An isoleucine on an exposed β-strand lies at the centre of this site. In the starting complex its backbone pairs with a binder strand, while its side chain meets a binder helix. It belongs to the target, a DeoR-like transcriptional repressor C-terminal sensor domain-containing protein from Olsenella sp. oral taxon 809.

Target sequence: MSAAKAILGCSGLSAEEGLTTLVSHETSINALMLERSERHIIVADSGKLGANSSFCYGSPSQVDTLVTDASANPSLLESLLDAGVGTMMRVEVQND

The starting design, a 94-residue minibinder: SEEEEERRRRARTIAQLLRALFRHLQPDEVVVTARPDGTVVVSVDDDVVFAGGAGAPYRYASEDEDRFLRGPHLLYRDGDRLEYVFINADFAYD

Predicted starting complex, target first:
Amino acid sequence: MSAAKAILGCSGLSAEEGLTTLVSHETSINALMLERSERHIIVADSGKLGANSSFCYGSPSQVDTLVTDASANPSLLESLLDAGVGTMMRVEVQND
Amino acid sequence: SEEEEERRRRARTIAQLLRALFRHLQPDEVVVTARPDGTVVVSVDDDVVFAGGAGAPYRYASEDEDRFLRGPHLLYRDGDRLEYVFINADFAYD
């Protein structure tokens, strides 16, 4: 099975550890989804940037587009770009 | 509790991120809902194609497109074609 896109979440995305998750059985599923798709979109709120968790499922260079909220730390975004993240969508979000 | 409120807030944030992404990719066809229990639901034309987060079971976008993954799935529209797109449930986890 192959797909044009994978839209994945994470427990953390950092320049050092890449894409990480707390959930061990999601690790191999996420890695397989990256392997079997052409475009990799990561959706992560700004609190996940720079965070690391238990299980790595991918590298920063496997992120074609990061979708995060506009409160993301610019220094963390720059380090992710330097680590190979392709592009970023910074979304203005509202929390009540 | 504060943990429940944080899960709700995170789900609302994730739903807003997904809506922005889908507006960019396929406007008018995808609805994203953040539930109070921290679950994020994605629907296409009133069919739920993903429901996940707080341990909810996975759903498929199209039963005809279910192949080797029975987890989160997606859906799909790329121009005039429907394409299979993977989606994973752990957006709302810590």
């Amino acid at each position: 099975m192959s797909a044009a896109k994978a839209i994945l979440g994470c427990s953390g995305l950092s320049a050092e550890e890449g894409l990480t998750t707390l959930v061990s059985h999601e690790t191999s599923i996420n890695a397989l989804m990256l392997e079997r798709s052409e475009r990799h979109i990561i959706v992560a709120d700004s609190g996940k940037l720079g965070a690391n968790s238990s299980f790595c499922y991918g590298s920063p260079s496997q992120v074609d587009t990061l979708v995060t909220d506009a409160s993301a730390n610019p220094s963390l975004l720059e380090s992710l770009l330097d680590a190979g993240v392709g592009t970023m969508m910074r979304v203005e979000v509202q929390n009540d | 509790s504060e943990e429940e409120e944080e899960r709700r807030r995170r789900a609302r944030t994730i739903a807003q991120l997904l809506r922005a992404l889908f507006r960019h990719l396929q406007p008018d066809e995808v609805v994203v809902t953040a539930r109070p229990d921290g679950t994020v639901v994605v629907s296409v034309d009133d069919d739920v194609v993903f429901a996940g987060g707080a341990g909810a079971p996975y759903r498929y976008a199209s039963e005809d497109e279910d192949r080797f993954l029975r987890g989160p799935h997606l859906l799909y529209r790329d121009g005039d074609r429907l394409e299979y797109v993977f989606i994973n449930a752990d957006f709302a986890y810590d």

All structures here are predicted, and every effect on binding is computed from them rather than measured.

That isoleucine is target I7, and its partners are the binder's fifth strand and first helix. The binder's second helix lies near target L32. Each variant is built on the incumbent, the best design so far, and compared with it.

## Variant 1: P27Y, F86W, N88F

Together, P27Y, F86W and N88F give a large predicted gain, and the variant becomes the incumbent. On the binder's fifth strand, N88 hydrogen-bonds to target E26 and N30. F88 instead rests against target L8, I29 and N30, and its backbone pairing extends from I7 to G9. Binder W86 keeps the old phenylalanine's strand pairing and lies against target A3, M33 and R36, while Y27, in a loop, only grazes target K5.

Burying more nonpolar surface beside the paired strands may help, but no single substitution can take the credit.

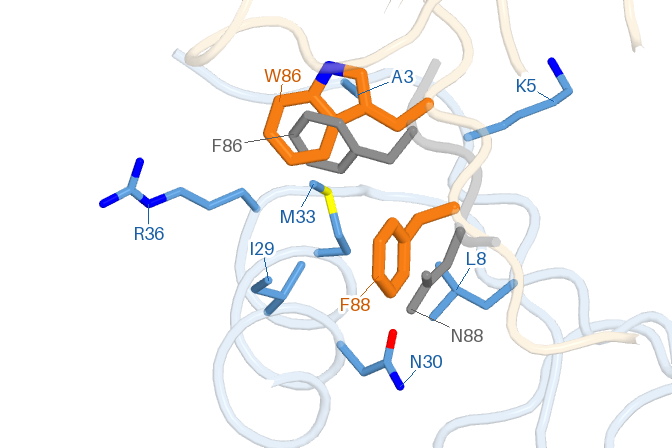
F86W and N88F near target L8, I29, N30, M33 and R36, with old side chains gray, new ones orange and target residues blue. Throughout, dashed lines are the polar contacts of just the one model drawn; only those that persist from model to model count as bonds in the text.

## Variant 2: R10D

The charge reversal R10D leaves the prediction about level, so the incumbent stays. In the incumbent's first helix, R10 forms a salt bridge with target D45 but also sits near the positive target K48. Aspartate makes no lasting contact. Losing an attraction and a repulsion together may amount to little.

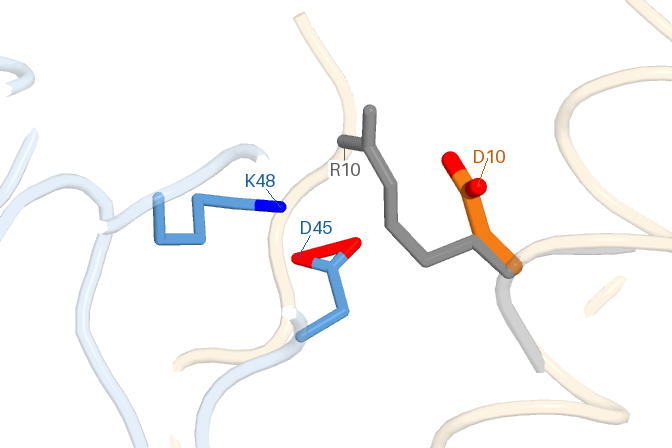
R10D beside target D45 and K48.

## Variant 3: T13V, R81K, D94G

Combining T13V, R81K and D94G makes no appreciable difference by the score, and none is kept. Threonine and valine are similar in shape, and either one at binder position 13, in the first helix, touches target V93. Binder position 81 stays off the interface, and glycine at the binder's C-terminus gives up only a glancing contact with target L22.

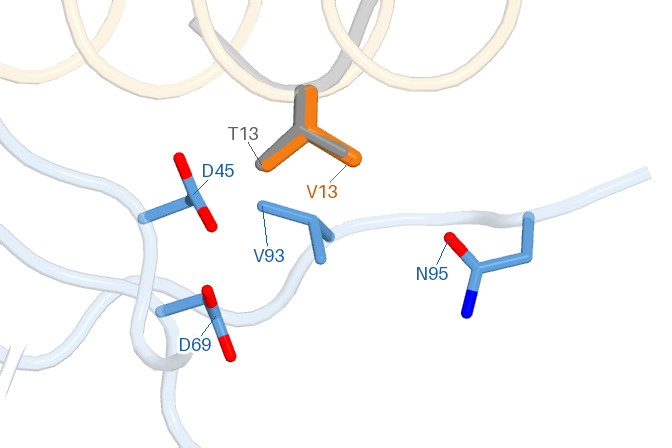
T13V with target D45, D69, V93 and N95.

## Variant 4: Y27R, F88N, D94N

With Y27R, F88N and D94N, the variant is expected to bind about as well as the incumbent, which remains. Back as asparagine, binder residue 88 only skims the target, and R27 and N94 add no firm contact. Binder W86 picks up target L8 and I29, previously covered by F88, while losing target A3. The tryptophan may be compensating, which would explain why the phenyl ring can go at little cost.

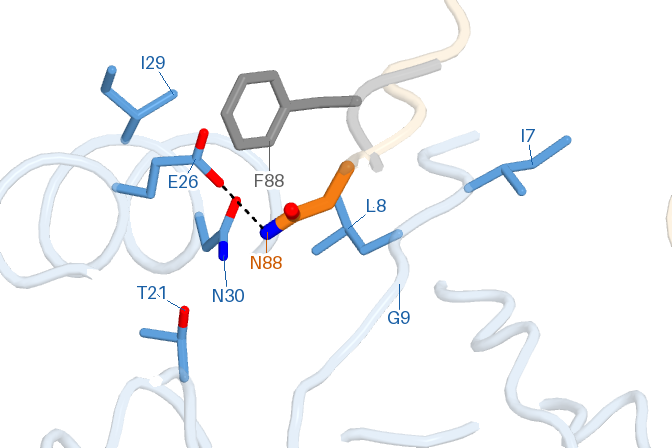
F88N among target I7, L8, G9, E26, I29 and N30.

## Variant 5: R81H

R81H is neutral in the prediction and is not carried forward. Binder position 81 belongs to the fifth strand but lies outside the stretch that pairs with the target. Neither arginine nor histidine holds a contact there, as with lysine earlier.

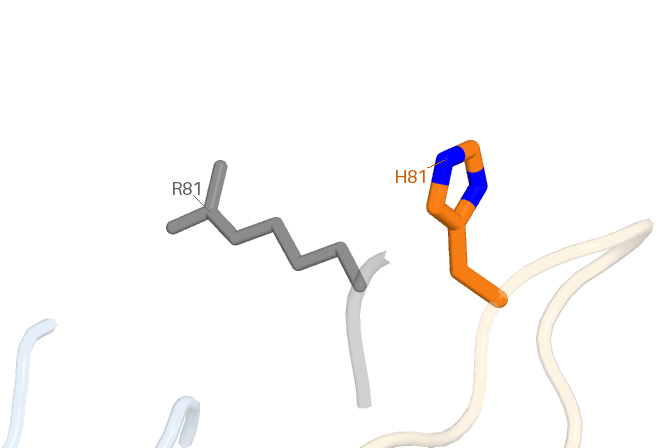
R81H, with the old binder laid onto the new pose and no target residue close enough to draw.

## Variant 6: Y93N

The loop substitution Y93N roughly ties with the incumbent by the score and is set aside. Binder Y93 only brushes target L22 and K48, and asparagine does much the same, also grazing target S11. An aromatic ring so loosely engaged probably has little to lose.

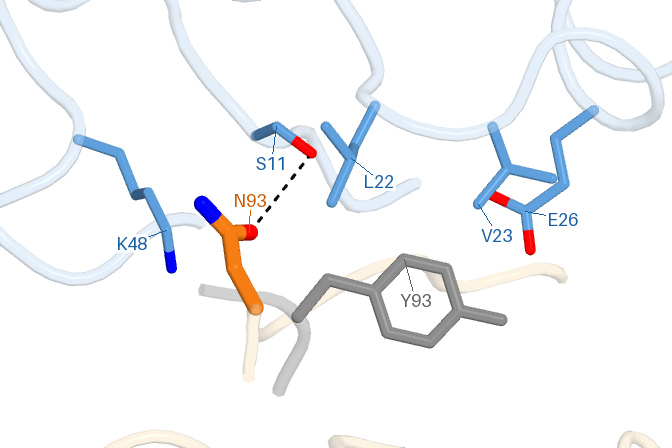
Y93N near target S11, L22 and K48.

## Variant 7: F88A, A89I, Y93P

F88A, A89I and Y93P produce no net predicted change, and the incumbent holds. Binder A88 keeps the backbone hydrogen bonds to target I7 and G9, but trades the ring's contacts with L8, I29 and N30 for M33. In the binder loop that follows, I89 settles against target I7, L8 and G9, and P93 meets target L22. Gains and losses may cancel, or each may simply be small.

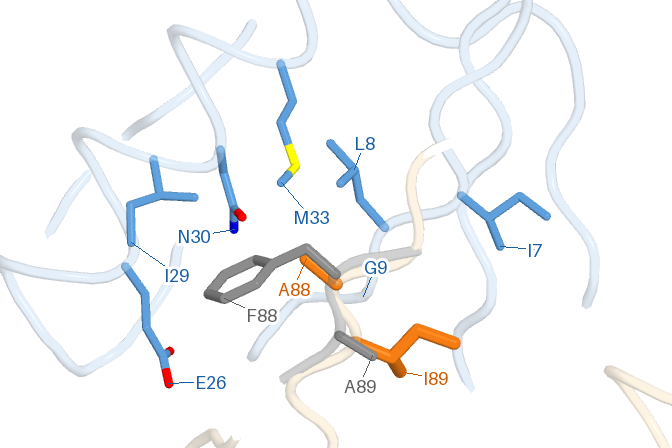
F88A and A89I with target I7, L8, G9, I29, N30 and M33.

## Variant 8: L82E, W86L, F88A

A variant carrying L82E, W86L and F88A comes out about even in the prediction and is not adopted. Binder position 82 has no target partner. The smaller L86 and A88 both reach target M33, and backbone pairing with target K5 and I7 survives. This strand seems to tolerate smaller side chains, plausibly because main-chain hydrogen bonds do much of the holding.

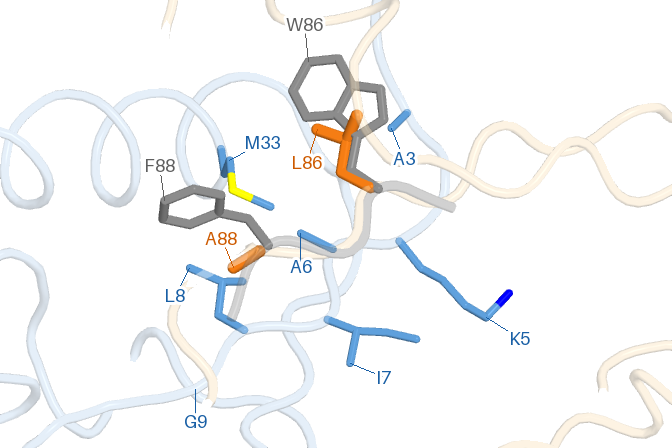
W86L and F88A along target K5, A6, I7 and L8, with M33 nearby.

## Variant 9: A89I

With A89I alone, the design is expected to be a stronger binder, and it becomes the incumbent. Binder A89 hardly reaches target G9, whereas isoleucine fits against L8, G9 and V43. The branched side chain probably fills nonpolar space that a methyl group leaves open. Elsewhere, binder Y60 and E65 gain contacts with target I29 and S28 respectively, while binder D90 loses its hydrogen bonds to target S11 and T21.

Variant 7 also contains this substitution, so its companions there may mask the benefit. A neutral combination can hide a useful change.

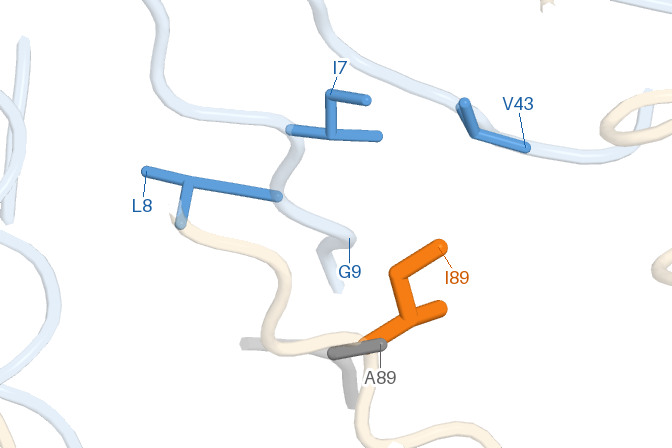
A89I beside target I7, L8, G9 and V43.

## Variant 10: L17P, E63V, F68L

L17P, E63V and F68L bring a large predicted loss and are discarded. From the binder's first helix, L17 sits in a patch formed by target V43, V67, T68, D69 and V91. Proline reaches only V91 and V93, and it lacks the amide hydrogen that helical hydrogen bonding needs. In the binder's second helix, L68 keeps target I29 but loses M33, while position 63 touches nothing either way. Proline is the likeliest cause, though it is not tested alone.

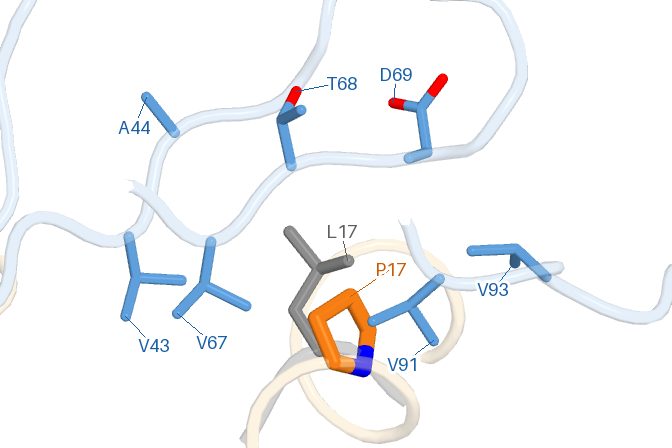
L17P facing target V43, V67, T68, D69, V91 and V93.

## Variant 11: L18F

L18F comes out behind in the prediction, so leucine stays. In the binder's first helix, L18 touches target V43, and phenylalanine reaches I7 as well. Farther away, however, binder E65 and L69 lose contact with target I29. The local contacts do not explain the loss, although the bulkier ring might shift how the binder sits.

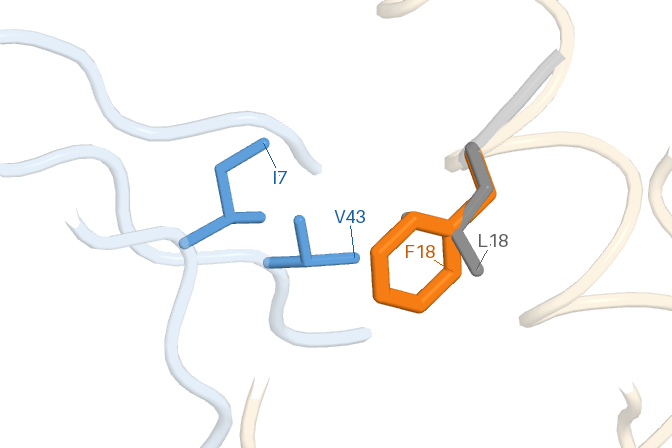
L18F next to target I7 and V43.

## Variant 12: Q16S, L17V, F68L

The set Q16S, L17V and F68L is inferior by the score and is dropped. All three side chains shrink, and each loses a partner: binder S16 no longer lies against target Q94, though it still hydrogen-bonds to that backbone, V17 loses target V91, and L68 loses target M33. Thinner packing from both helices is a reasonable explanation, but the blame cannot be divided.

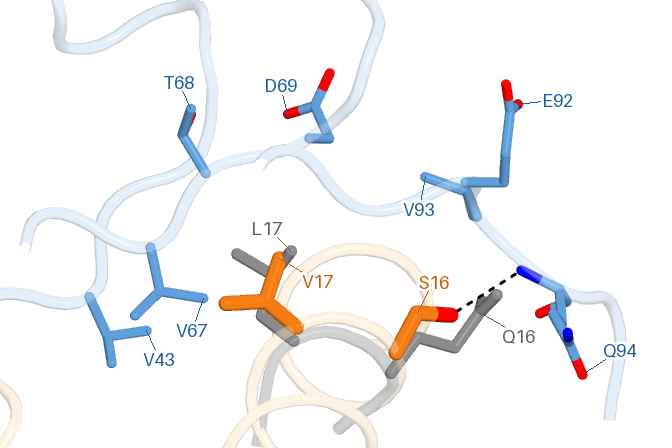
L17V and Q16S with target V43, V67, D69, V93 and Q94.

## Variant 13: D66E

On its own, D66E leaves predicted binding essentially unchanged, and the incumbent stands. Binder D66, in the second helix, has no stable partner, while the longer glutamate forms a salt bridge with target R36. Surface ion pairs often yield little, because both charges must give up some water, and that may apply here.

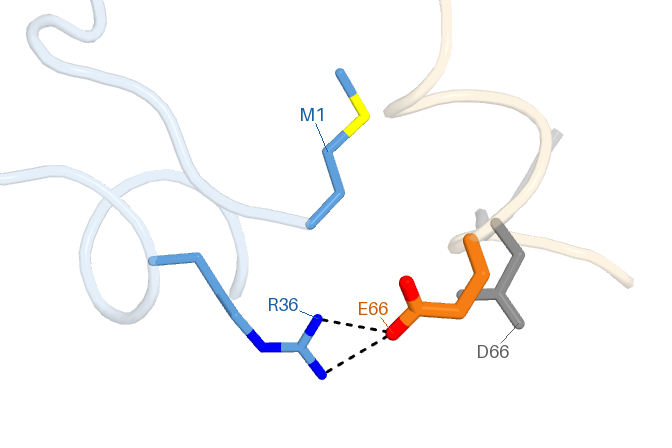
D66E with target M1 and R36.

## Variant 14: D66E, Y84R, I87V

When D66E is joined by Y84R and I87V, the variant comes out ahead in the prediction and replaces the incumbent. Binder E66 again pairs with target R36. On the fifth strand, Y84 touches target A3 and pairs with the backbone of A4. R84 keeps both, and adds packing against target M1, a hydrogen bond to the backbone of S2 and main-chain pairing with K5. Binder V87 retains the contact with target I7.

Since D66E alone is neutral, a firmer hold on the target's N-terminus through R84 is an attractive explanation, but a role for V87 or for the combination remains possible.

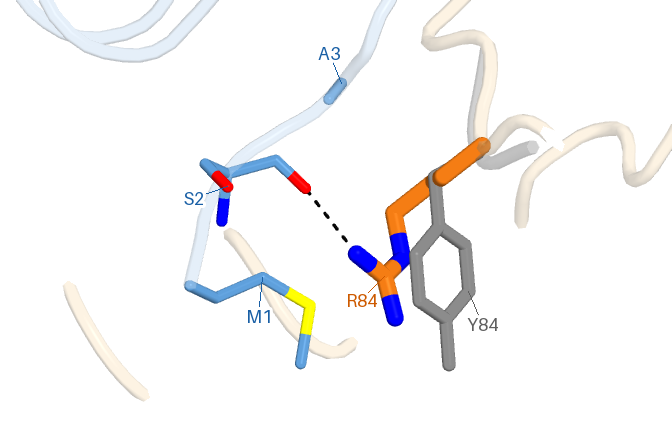
Y84R beside target M1, S2 and A3.

## Variant 15: L17Y, F88T, D90E

After L17Y, F88T and D90E, the design is expected to be a much weaker binder, and none is retained. Binder Y17 hydrogen-bonds to target D69 and spreads toward D45 and V93, but loses V67, while binder L18 comes away from target V43. Binder T88 keeps its backbone pairing but gives up target E26, I29 and N30. Binder E90 gains hydrogen bonds to target S11 and T21, yet remains near the negative E26.

Small residues at position 88 are tolerated in earlier combinations, so suspicion falls on tyrosine disturbing the first helix's fit. The added hydrogen bonds do not rescue the variant.

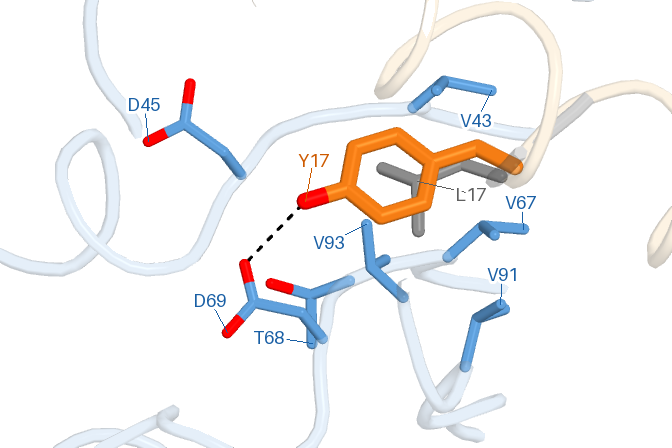
L17Y among target V43, D45, V67, D69, V91 and V93.

## Variant 16: E65P

E65P is neither superior nor inferior by the score, and the incumbent is unchanged. Binder E65 leans on target L32, whereas proline only lightly touches S28, I29 and L32. This position lies at the start of the second helix, where proline is generally easier to accommodate, which may explain the tolerance.

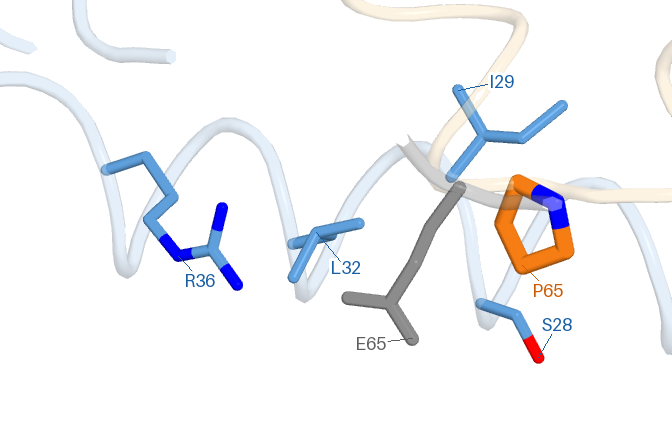
E65P near target S28, I29, L32 and R36.

## The resulting design

The best design overall is variant 14, which comes out far ahead of the start in the prediction and has a confidently modelled interface. It carries P27Y, D66E, Y84R, F86W, I87V, N88F and A89I.

Its sequence: SEEEEERRRRARTIAQLLRALFRHLQYDEVVVTARPDGTVVVSVDDDVVFAGGAGAPYRYASEDEERFLRGPHLLYRDGDRLERVWVFIDFAYD

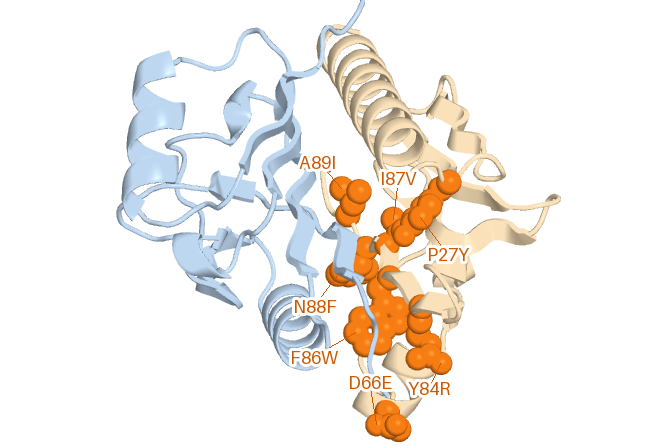
The whole final complex, with the target pale blue, the binder pale orange and side chains that differ from the start as orange spheres.

## What this target wants

The predictions favor a binder strand, positions 84 to 88, whose backbone pairs with the target from A4 to G9. Binder W86 and F88 cover the neighbouring target helix around M33, although smaller residues are tolerated in combination. The clearest single preference is for a branched hydrophobic residue, isoleucine, at binder position 89, reaching target L8 and V43. Arginine at 84, against the target's N-terminus, belongs to a favorable combination.

On the binder's helices, the predictions favor keeping leucine at 17 and 18, against the target patch around V43, along with Q16 and F68. Phenylalanine at 18 is best avoided. So are proline, valine or tyrosine at 17 and leucine at 68, though that evidence comes only from combined substitutions. Changes at binder positions 10, 81, 93 and 94, or an added salt bridge alone, offer little. Above all, the predictions favor intact strand pairing flanked by nonpolar side chains that fit.